# Tuning a minibinder against a Lachnospiraceae alpha/beta hydrolase

Target hydrolase: MSKTGELFKALCAVEDKKRDKNLQEPKEVKKITNIPYAFKDKYNLLDVYYPEKTEGVLPVIVNIHGGGYVYGTKEVYIHYGMFLAMQGFAVVNFNYHLAPKYKFPVQLGEINQVLKWIENEHEKFKLDIENIFLVGDSAGAQLTSHYCTIYSNPEFSKMYDFVLPRKLNIRGIALNCGMYDITEQAIMKNEEEKQPIDMNDLLQDYLGKDRECLQDKLNVNKYITDQFPPAFVMTSWYDFLKEKAKPMYELLKKRGVVTEYKLYGHEGEKHMGHVFHVNMNLEEAKKCNLDEIEFFKKLIYKL

Starting binder, 66 residues: DRDFFLDDREEFLNDDGRPIYVFDVRDDDGNHYLFVYYDGDFYYRDDDGNRFYADDDADDFLRRFI

A model of the two together, with the target as the first chain:
């Protein structure tokens, strides 16, 4: 693991522990925990969160966690996931294997395996496979948009050894505080603009020494079509990735994707930082998450 | 003169067994700082996610806890 990866992992672990230390799990949400979704090892686990007082089949939110590809677990996102479940969704929250031990495209394949698990188990778990939504933050937003491009474009999907789900419908997504273009050309441009986090080191951890050979598979922007799911794209005033959100929104719009963009916070509001929406101590986080829920509900009722 | 207070210290080990320390530090004004010690150097990150070396006062204070 790079020096940047080691520092990033340690900082995120302390920040996330500090963020959540005074939070309690709401009694209004039921959990089924540690369900295997694949068999690489005992790390391939997911949880499902349900609102306590909901009947029948629920629309689904799948959470694709952030952490620079080197950090994160489903447990880091418990309070966030339970808040989303209180809004009338079944929430699937899962572990994917981390870089550098497991490199691209392992994480994308594990997203596919979670969706295949949903497709196979939806009756038992009362999941509405016509109304699947994905949320992803930071590196998870990149993984979400990357997977959705594979899912929605046959020319791109044939570059991967994924057997895609055939019976479910990804109705919409939320892309939260993300970085999206991870090609060498984009990374060279970012280095000229001087980033506060050395993204080249994290991408070296994720992609490995063969990353130059991977560029066609990483060229997500080339393969986005109007079949890409409707997308809510957000950032915040003090997000170090702030400048990545609007270009992504404009690309989606140019390709004919149904999309919304929102910048949260104002100058001086320093708590409005990277992935503030995961911090359930913040009323602004709840407002952001409710805006995304409203976006998803509009997509459901258009049927 | 700024006085510093150590609120918390957490230790991590990387795959090579090298320690990484994360310090939660508070100043006289109640401002909080996260500092990371790795391989002889201190790094800190403000709320904006910027990466800096610790200043001389914080570095001197924190080395007592290594």
């Amino acid at each position: 693991m790079s020096k940047t990866g080691e520092l990033f992992k340690a900082l995120c672990a302390v920040e996330d522990k500090k963020r959540d230390k005074n939070l309690q799990e709401p009694k209004e949400v039921k959990k089924i925990t540690n369900i295997p979704y694949a068999f690489k090892d005992k790390y391939n686990l997911l949880d499902v969160y349900y609102p306590e007082k909901t009947e029948g089949v629920l629309p689904v939110i799948v959470n694709i966690h952030g952490g620079g590809y080197v950090y994160g677990t489903k447990e880091v996102y418990i309070h966030y996931g339970m808040f989303l479940a209180m809004q009338g969704f079944a929430v699937v929250n899962f572990n994917y294997h981390l870089a550098p031990k497991y490199k691209f495209p392992v994480q994308l394949g594990e997203i596919n395996q979670v969706l295949k698990w949903i497709e196979n188990e939806h009756e038992k778990f009362k999941l509405d496979i016509e109304n699947i939504f994905l949320v992803g933050d930071s590196a998870g937003a990149q993984l979400t948009s990357h997977y959705c491009t594979i899912y929605s474009n046959p020319e791109f999907s044939k570059m991967y050894d994924f057997v895609l789900p055939r019976k479910l419908n990804i109705r919409g997504i939320a892309l939260n505080c993300g970085m999206y273009d991870i090609t060498e050309q984009a990374i060279m441009k970012n280095e000229e603009e001087k980033q506060p986090i050395d993204m080249n080191d994290l991408l070296q951890d994720y992609l490995g020494k063969d990353r130059e050979c991977l560029q066609d598979k990483l060229n997500v922007n080339k393969y986005i079509t109007d079949q890409f799911p409707p997308a809510f794209v957000m950032t915040s005033w003090y997000d170090f990735l702030k400048e990545k959100a609007k270009p992504m929104y404009e690309l989606l719009k140019k390709r004919g994707v149904v999309t919304e963009y929102k910048l949260y916070g104002h100058e001086g509001e320093k708590h409005m930082g990277h992935v503030f929406h995961v911090n359930m101590n913040l009323e602004e986080a709840k407002k952001c998450n409710l805006d995304e829920i409203e976006f998803f509900k509009k997509l459901i009722y258009k049927l | 003169d700024r006085d510093f207070f150590l609120d918390d210290r957490e230790e991590f080990l990387n795959d090579d067994g090298r320690p990484i320390y994360v310090f939660d530090v508070r100043d006289d004004d109640g401002n909080h700082y996260l500092f990371v010690y790795y391989d002889g150097d201190f790094y800190y990150r403000d709320d904006d996610g910027n990466r800096f070396y610790a200043d001389d006062d914080a570095d001197d204070f924190l080395r007592r806890f290594i």

The binder's strands lie across the target's N-terminal helix, which presents a hydrophobic face (L7, A10, L11, V14) bordered by charges (K3, E6, E15, K17, K18). All structures and binding outcomes here are computed, not measured. Each variant is compared with the reference, the best design so far, initially the starting binder.

## E10->Q/L34->S/Y43->N

Binder E10 touches target V14 and pairs with K17, while L34 meets target E15. Binder Y43 lies against target K3 and L7, hydrogen-bonding to the lysine. The variant is expected to be a weaker binder. It cannot be placed reliably, though losing a charge pair and two large side chains plausibly costs it.

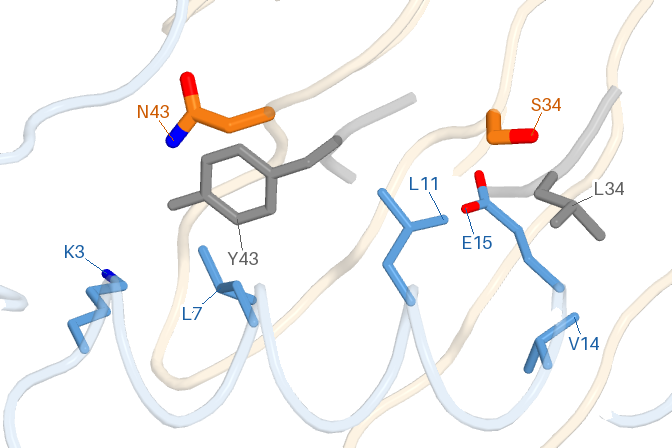
Binder L34->S/Y43->N near target K3, L7, L11, V14 and E15, with old side chains gray, new ones orange and target residues blue. Throughout, dashed lines are the polar contacts of just the one model drawn; only those that persist from model to model count as bonds in the text.

## L34->I/Y43->R

Binder L34 again starts beside target E15, and Y43 beside target K3 and L7. Predicted affinity is far lower. No trustworthy pose emerges; arginine might repel target K3, but the isoleucine could also contribute.

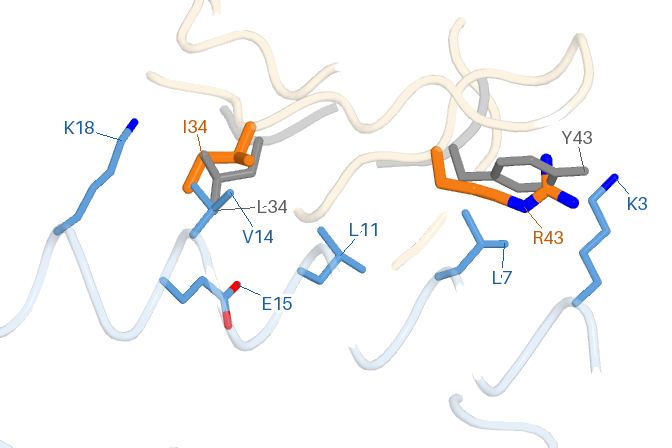
Binder L34->I/Y43->R near target K3, L7, L11 and E15.

## I20->L/D24->S/Y43->H

Binder I20 rests against target E6, D24 forms a salt bridge with target K18, and Y43 covers target K3 and L7. These swaps are predicted to diminish binding. The placement is uncertain, leaving the removed charge pair as only one suspect.

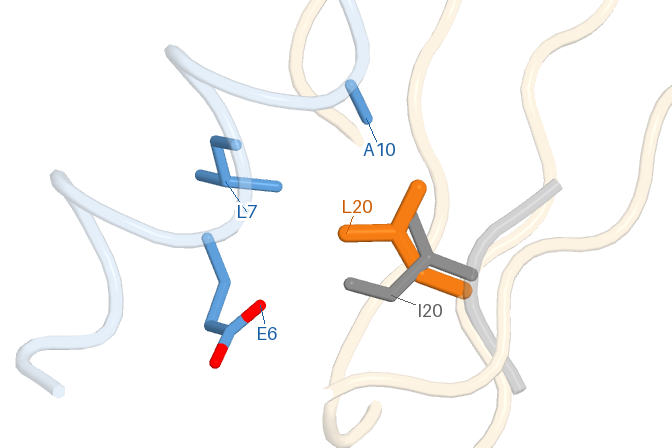
Binder I20->L near target E6, L7 and A10.

## G49->A

Binder G49, in a loop, grazes target P196 and I197. This swap is predicted to be helpful, and the variant becomes the reference. Alanine itself only brushes target P196, but binder N50 now reaches target F240, and F52 reaches target L7 and F8. Being less flexible than glycine, alanine may steady the loop and position the following strand.

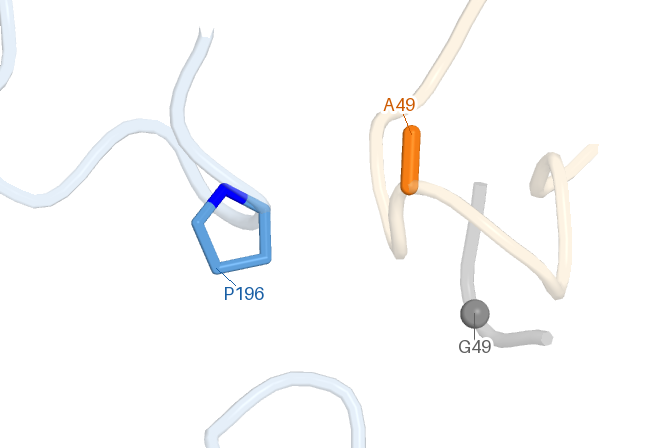
Binder G49->A near target P196, with the old binder overlaid on the new pose.

## R45->K/D47->L

Binder R45 touches target L11 and pairs with E15; D47 has no consistent partner. The variant is less likely to bind, by the model. Lysine keeps target L11 but drops the salt bridge, leucine only skims target Y238, and binder F52 leaves target F8. The leucine may gain too little burial to offset these losses.

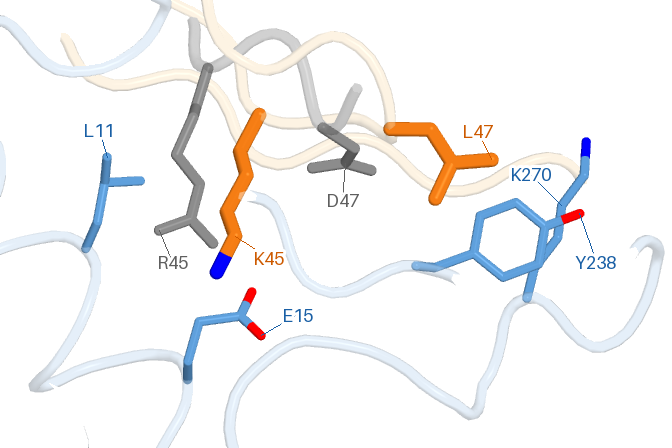
Binder R45->K/D47->L near target L11, E15, Y238 and K270.

## I20->K

Binder I20, on the second strand, leans on target E6. The swap is predicted to be harmful. Lysine touches target A10 and forms a salt bridge with E6, but binder N14 loses a hydrogen bond to that glutamate, and binder D15 brings its negative charge close. An exposed charge pair may not repay the loss of a branched residue well suited to strands.

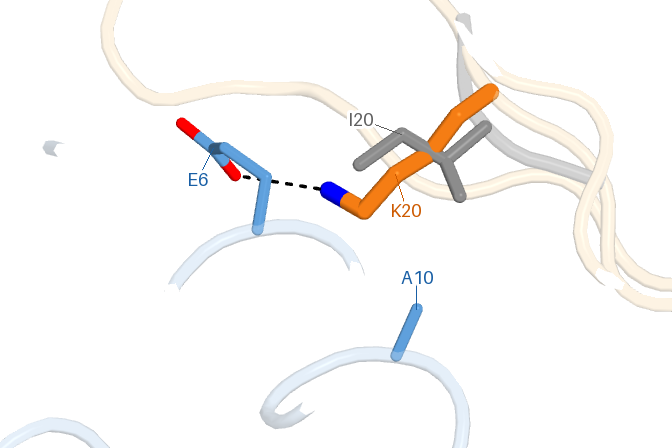
Binder I20->K near target E6 and A10.

## E10->V/R45->K/D48->E

In the reference, binder E10 pairs with target K17, R45 contacts target L11 and E15, and D48 grazes target F240. Predicted affinity is higher, so all three swaps carry forward. Valine sits against target V14, lysine retains L11, and glutamate brushes Y238 and F240. Both salt bridges disappear, suggesting that neither is essential. Hydrophobic contact from valine may help, but no swap is isolated.

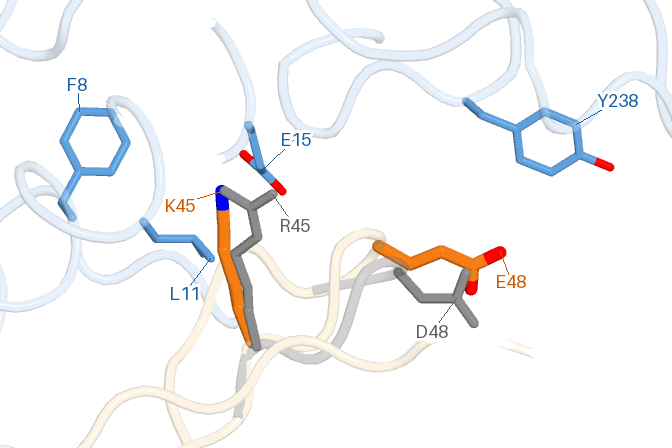
Binder R45->K/D48->E near target F8, L11, E15 and Y238.

## D47->L/N50->L/R51->I

Binder D47 sits near the like-charged target E15, N50 contacts target F240, and R51 contacts target D198. A weaker binder is expected. L47 reaches target K270, I51 moves to P196, and L50 only grazes Q195 and F240. Binder K45 pairs with target E15, but F52 loses target F8. Added hydrophobicity may simply fit this partly polar patch poorly.

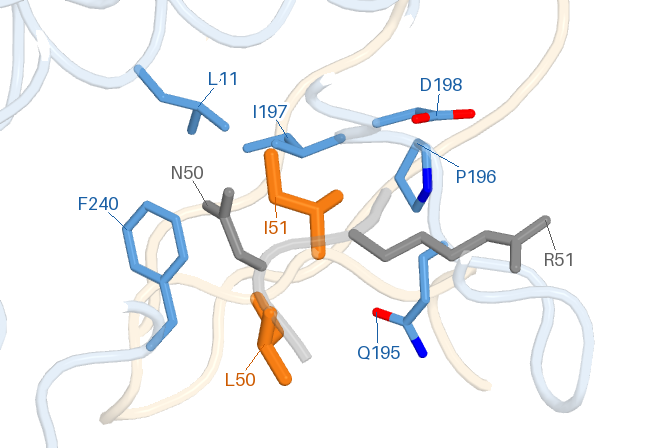
Binder N50->L/R51->I near target P196, D198 and F240.

## F12->W/N14->E/D47->E

Binder F12 covers target A10, A13 and V14, N14 hydrogen-bonds to target E6, and D47 lies near target E15. By the model, binding is much less likely. Without a dependable pose, crowding by tryptophan and repulsion between binder E14 and target E6 remain conjectures.

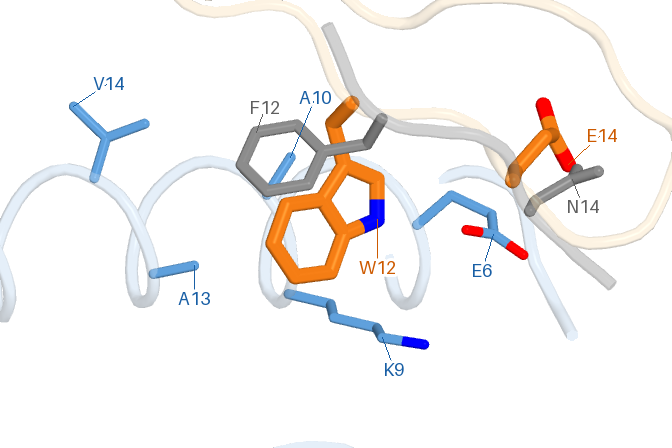
Binder F12->W/N14->E near target E6, A10, A13 and V14.

## D47->T/R51->N

Binder D47 neighbors target E15, and R51 lies against target D198. The pair is predicted to diminish binding sharply. Threonine finds no lasting partner, while asparagine touches target P196 instead. Arginine's reach and positive charge may suit this loop, although the contacts do not explain so large a drop.

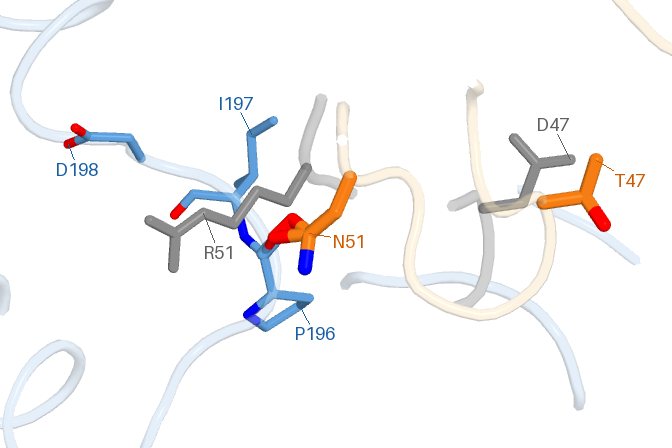
Binder D47->T/R51->N near target P196, I197 and D198.

## Y43->F

Binder Y43 spans target K3 and L7. Predicted affinity is lower. Phenylalanine preserves both contacts, and binder N50 gains target I197, so the contacts offer no clear explanation. The missing hydroxyl may matter, since it could hydrogen-bond with target K3 or water.

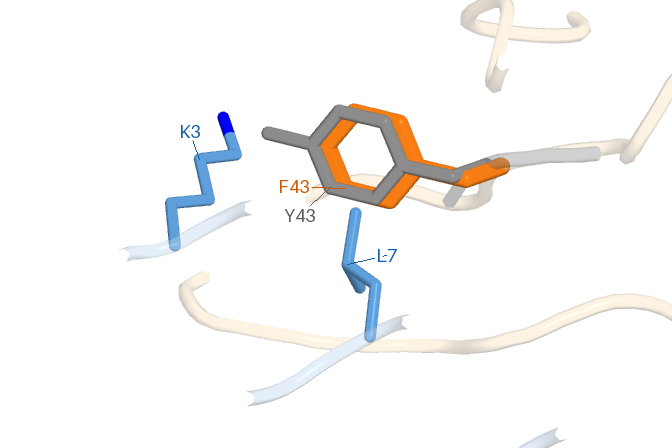
Binder Y43->F near target K3 and L7.

## V36->A

Binder V36 sits against target L7 and L11. This swap is predicted to be harmful. Alanine keeps target L11 but loses L7, probably leaving a gap in the hydrophobic center of the interface.

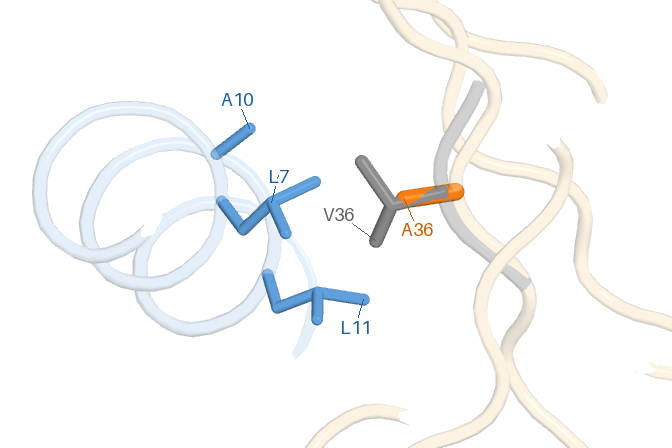
Binder V36->A near target L7, A10 and L11.

## V22->Y

Binder V22 meets target A10 and V14. The variant is expected to be a far weaker binder. Tyrosine touches target V14 and hydrogen-bonds to K18, and binder K45 pairs with target E15. However, the binder shifts: L34 and V36 lose target L11, and F52 loses target F8. The ring is probably too bulky to let the sheet lie flush.

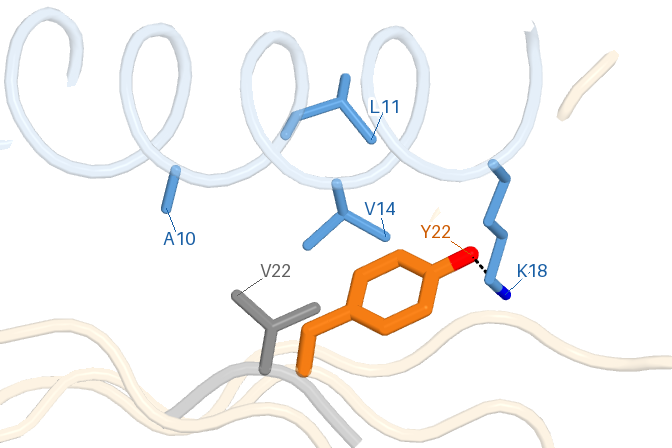
Binder V22->Y near target A10, L11, V14 and K18.

## V10->I/I20->A/D47->Q

Binder V10 touches target V14, I20 touches target E6, and D47 lies near target E15. Predicted affinity falls steeply. Isoleucine retains target V14, but neither A20 nor Q47 holds a contact. Binder N14 loses its hydrogen bond to target E6, while D15 approaches that acid and pairs with target K9. Lost packing at position 20 is one plausible cause.

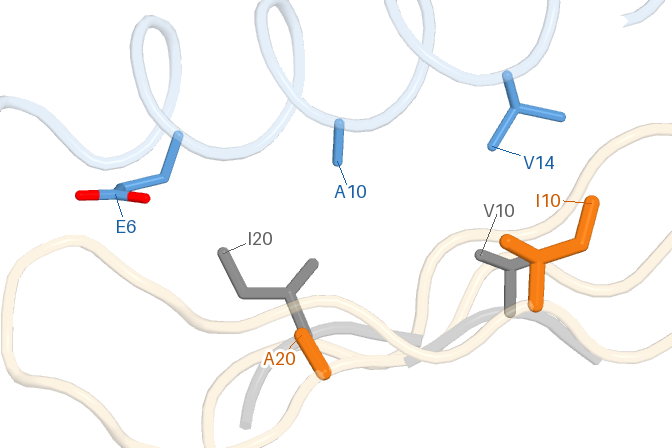
Binder V10->I/I20->A near target E6, A10 and V14.

## E48->Q/A49->P/F52->V

Binder E48 brushes target Y238 and F240, and A49 brushes P196. Binder F52 nestles among target L7, F8 and L11, with a backbone hydrogen bond to D198. These swaps are predicted to be very harmful. The binder moves, leaving Q48 and P49 with glancing contacts and V52 against target P196. Valine probably cannot fill the ring's space, and proline may also distort the loop.

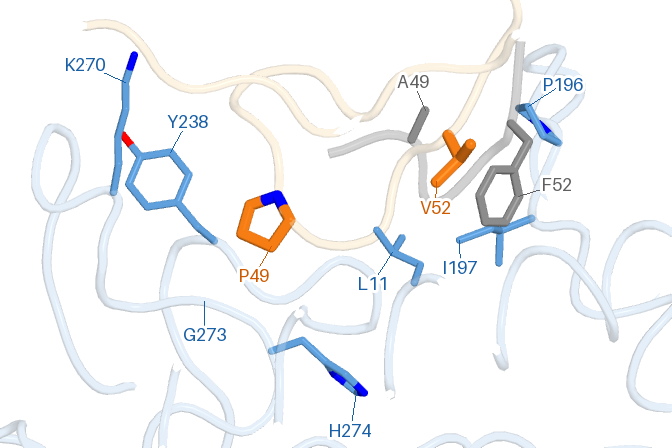
Binder A49->P/F52->V near target L11, P196, I197 and Y238.

## N14->D/D24->H/Y43->F

Binder N14 hydrogen-bonds to target E6, D24 pairs with target K18, and Y43 covers target K3 and L7. The variant is far less likely to bind, by the model. Aspartate puts negative charge beside target E6, histidine trades K18 for V14, and phenylalanine keeps its neighbors. Binder V36 and F52 lose target L11 and F8, respectively. Poorer charge matching probably compounds the cost already seen for Y43->F alone.

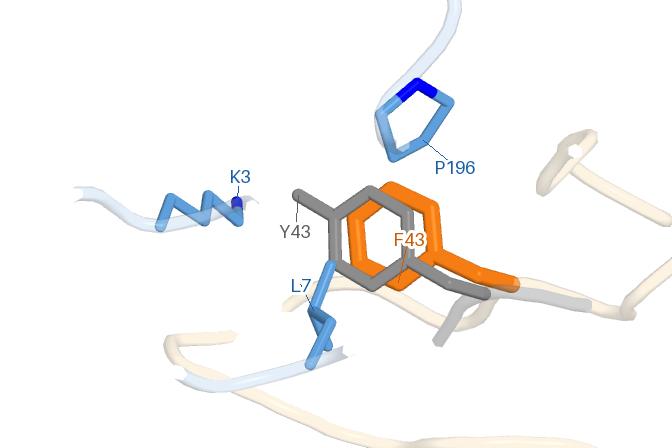
Binder Y43->F near target K3, L7 and P196.

## V10->A/N14->S

Binder V10 contacts target V14, and N14 lies against target E6, hydrogen-bonding to it. The pair is predicted to boost binding and becomes the reference. Alanine only grazes target V14. Serine still touches target E6, which now hydrogen-bonds with the backbone of binder D15 despite their like charges. Smaller side chains may let this edge settle, but neither swap can take sole credit.

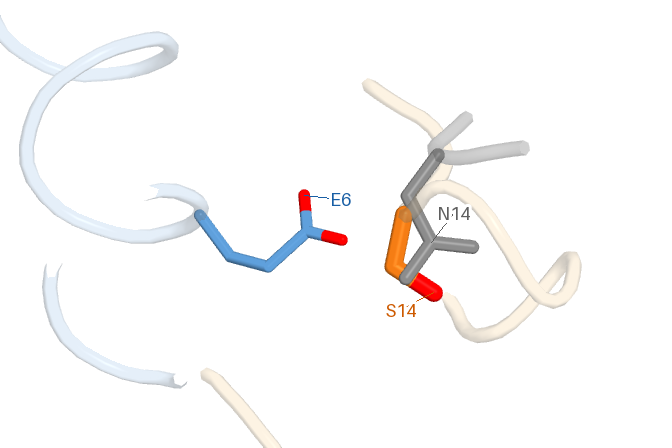
Binder N14->S near target E6.

## The final design

This last variant is the best overall, carrying E10->A/N14->S/R45->K/D48->E/G49->A relative to the start. Its predicted affinity is far higher, and its interface is modelled with confidence.

Final binder: DRDFFLDDRAEFLSDDGRPIYVFDVRDDDGNHYLFVYYDGDFYYKDDEANRFYADDDADDFLRRFI

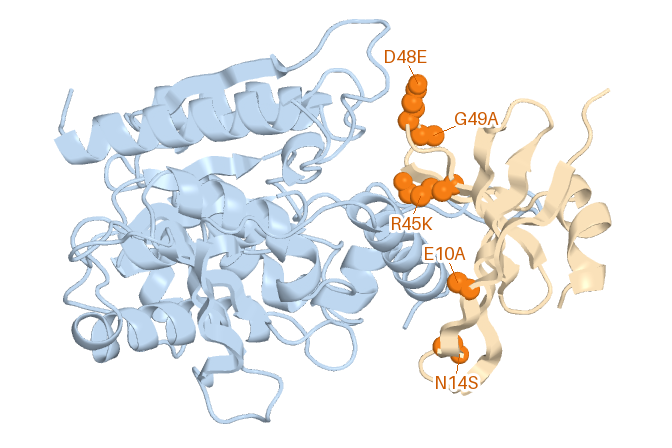
The final complex, with the target pale blue, the binder pale orange and the changed side chains as orange spheres.

## What this target wants from a binder

The predictions favor a closely fitted hydrophobic surface against the target helix. Binder V22 and V36 suit the space over target A10, V14, L7 and L11: enlarging the first or shrinking the second lowers predicted affinity. Binder F12, L34 and F52 extend that surface, though they were changed only alongside other residues. F52 also links the helix to target I197 and M199, with a backbone hydrogen bond to I197.

At the edges, the model favors binder I20 beside target E6 and Y43, hydroxyl included, beside target K3. It also supports, less directly, D24 opposite target K18 and small, uncharged residues at binder positions 10 and 14. In the binder's loop, alanine is preferred to glycine at 49. Every variant replacing D47 or R51 is predicted to bind more weakly, although always with other swaps present.

The predictions argue against an acid at binder position 14, hydrophobic swaps across 47, 50 and 51, and new salt bridges or hydrogen bonds gained at the expense of the central packing.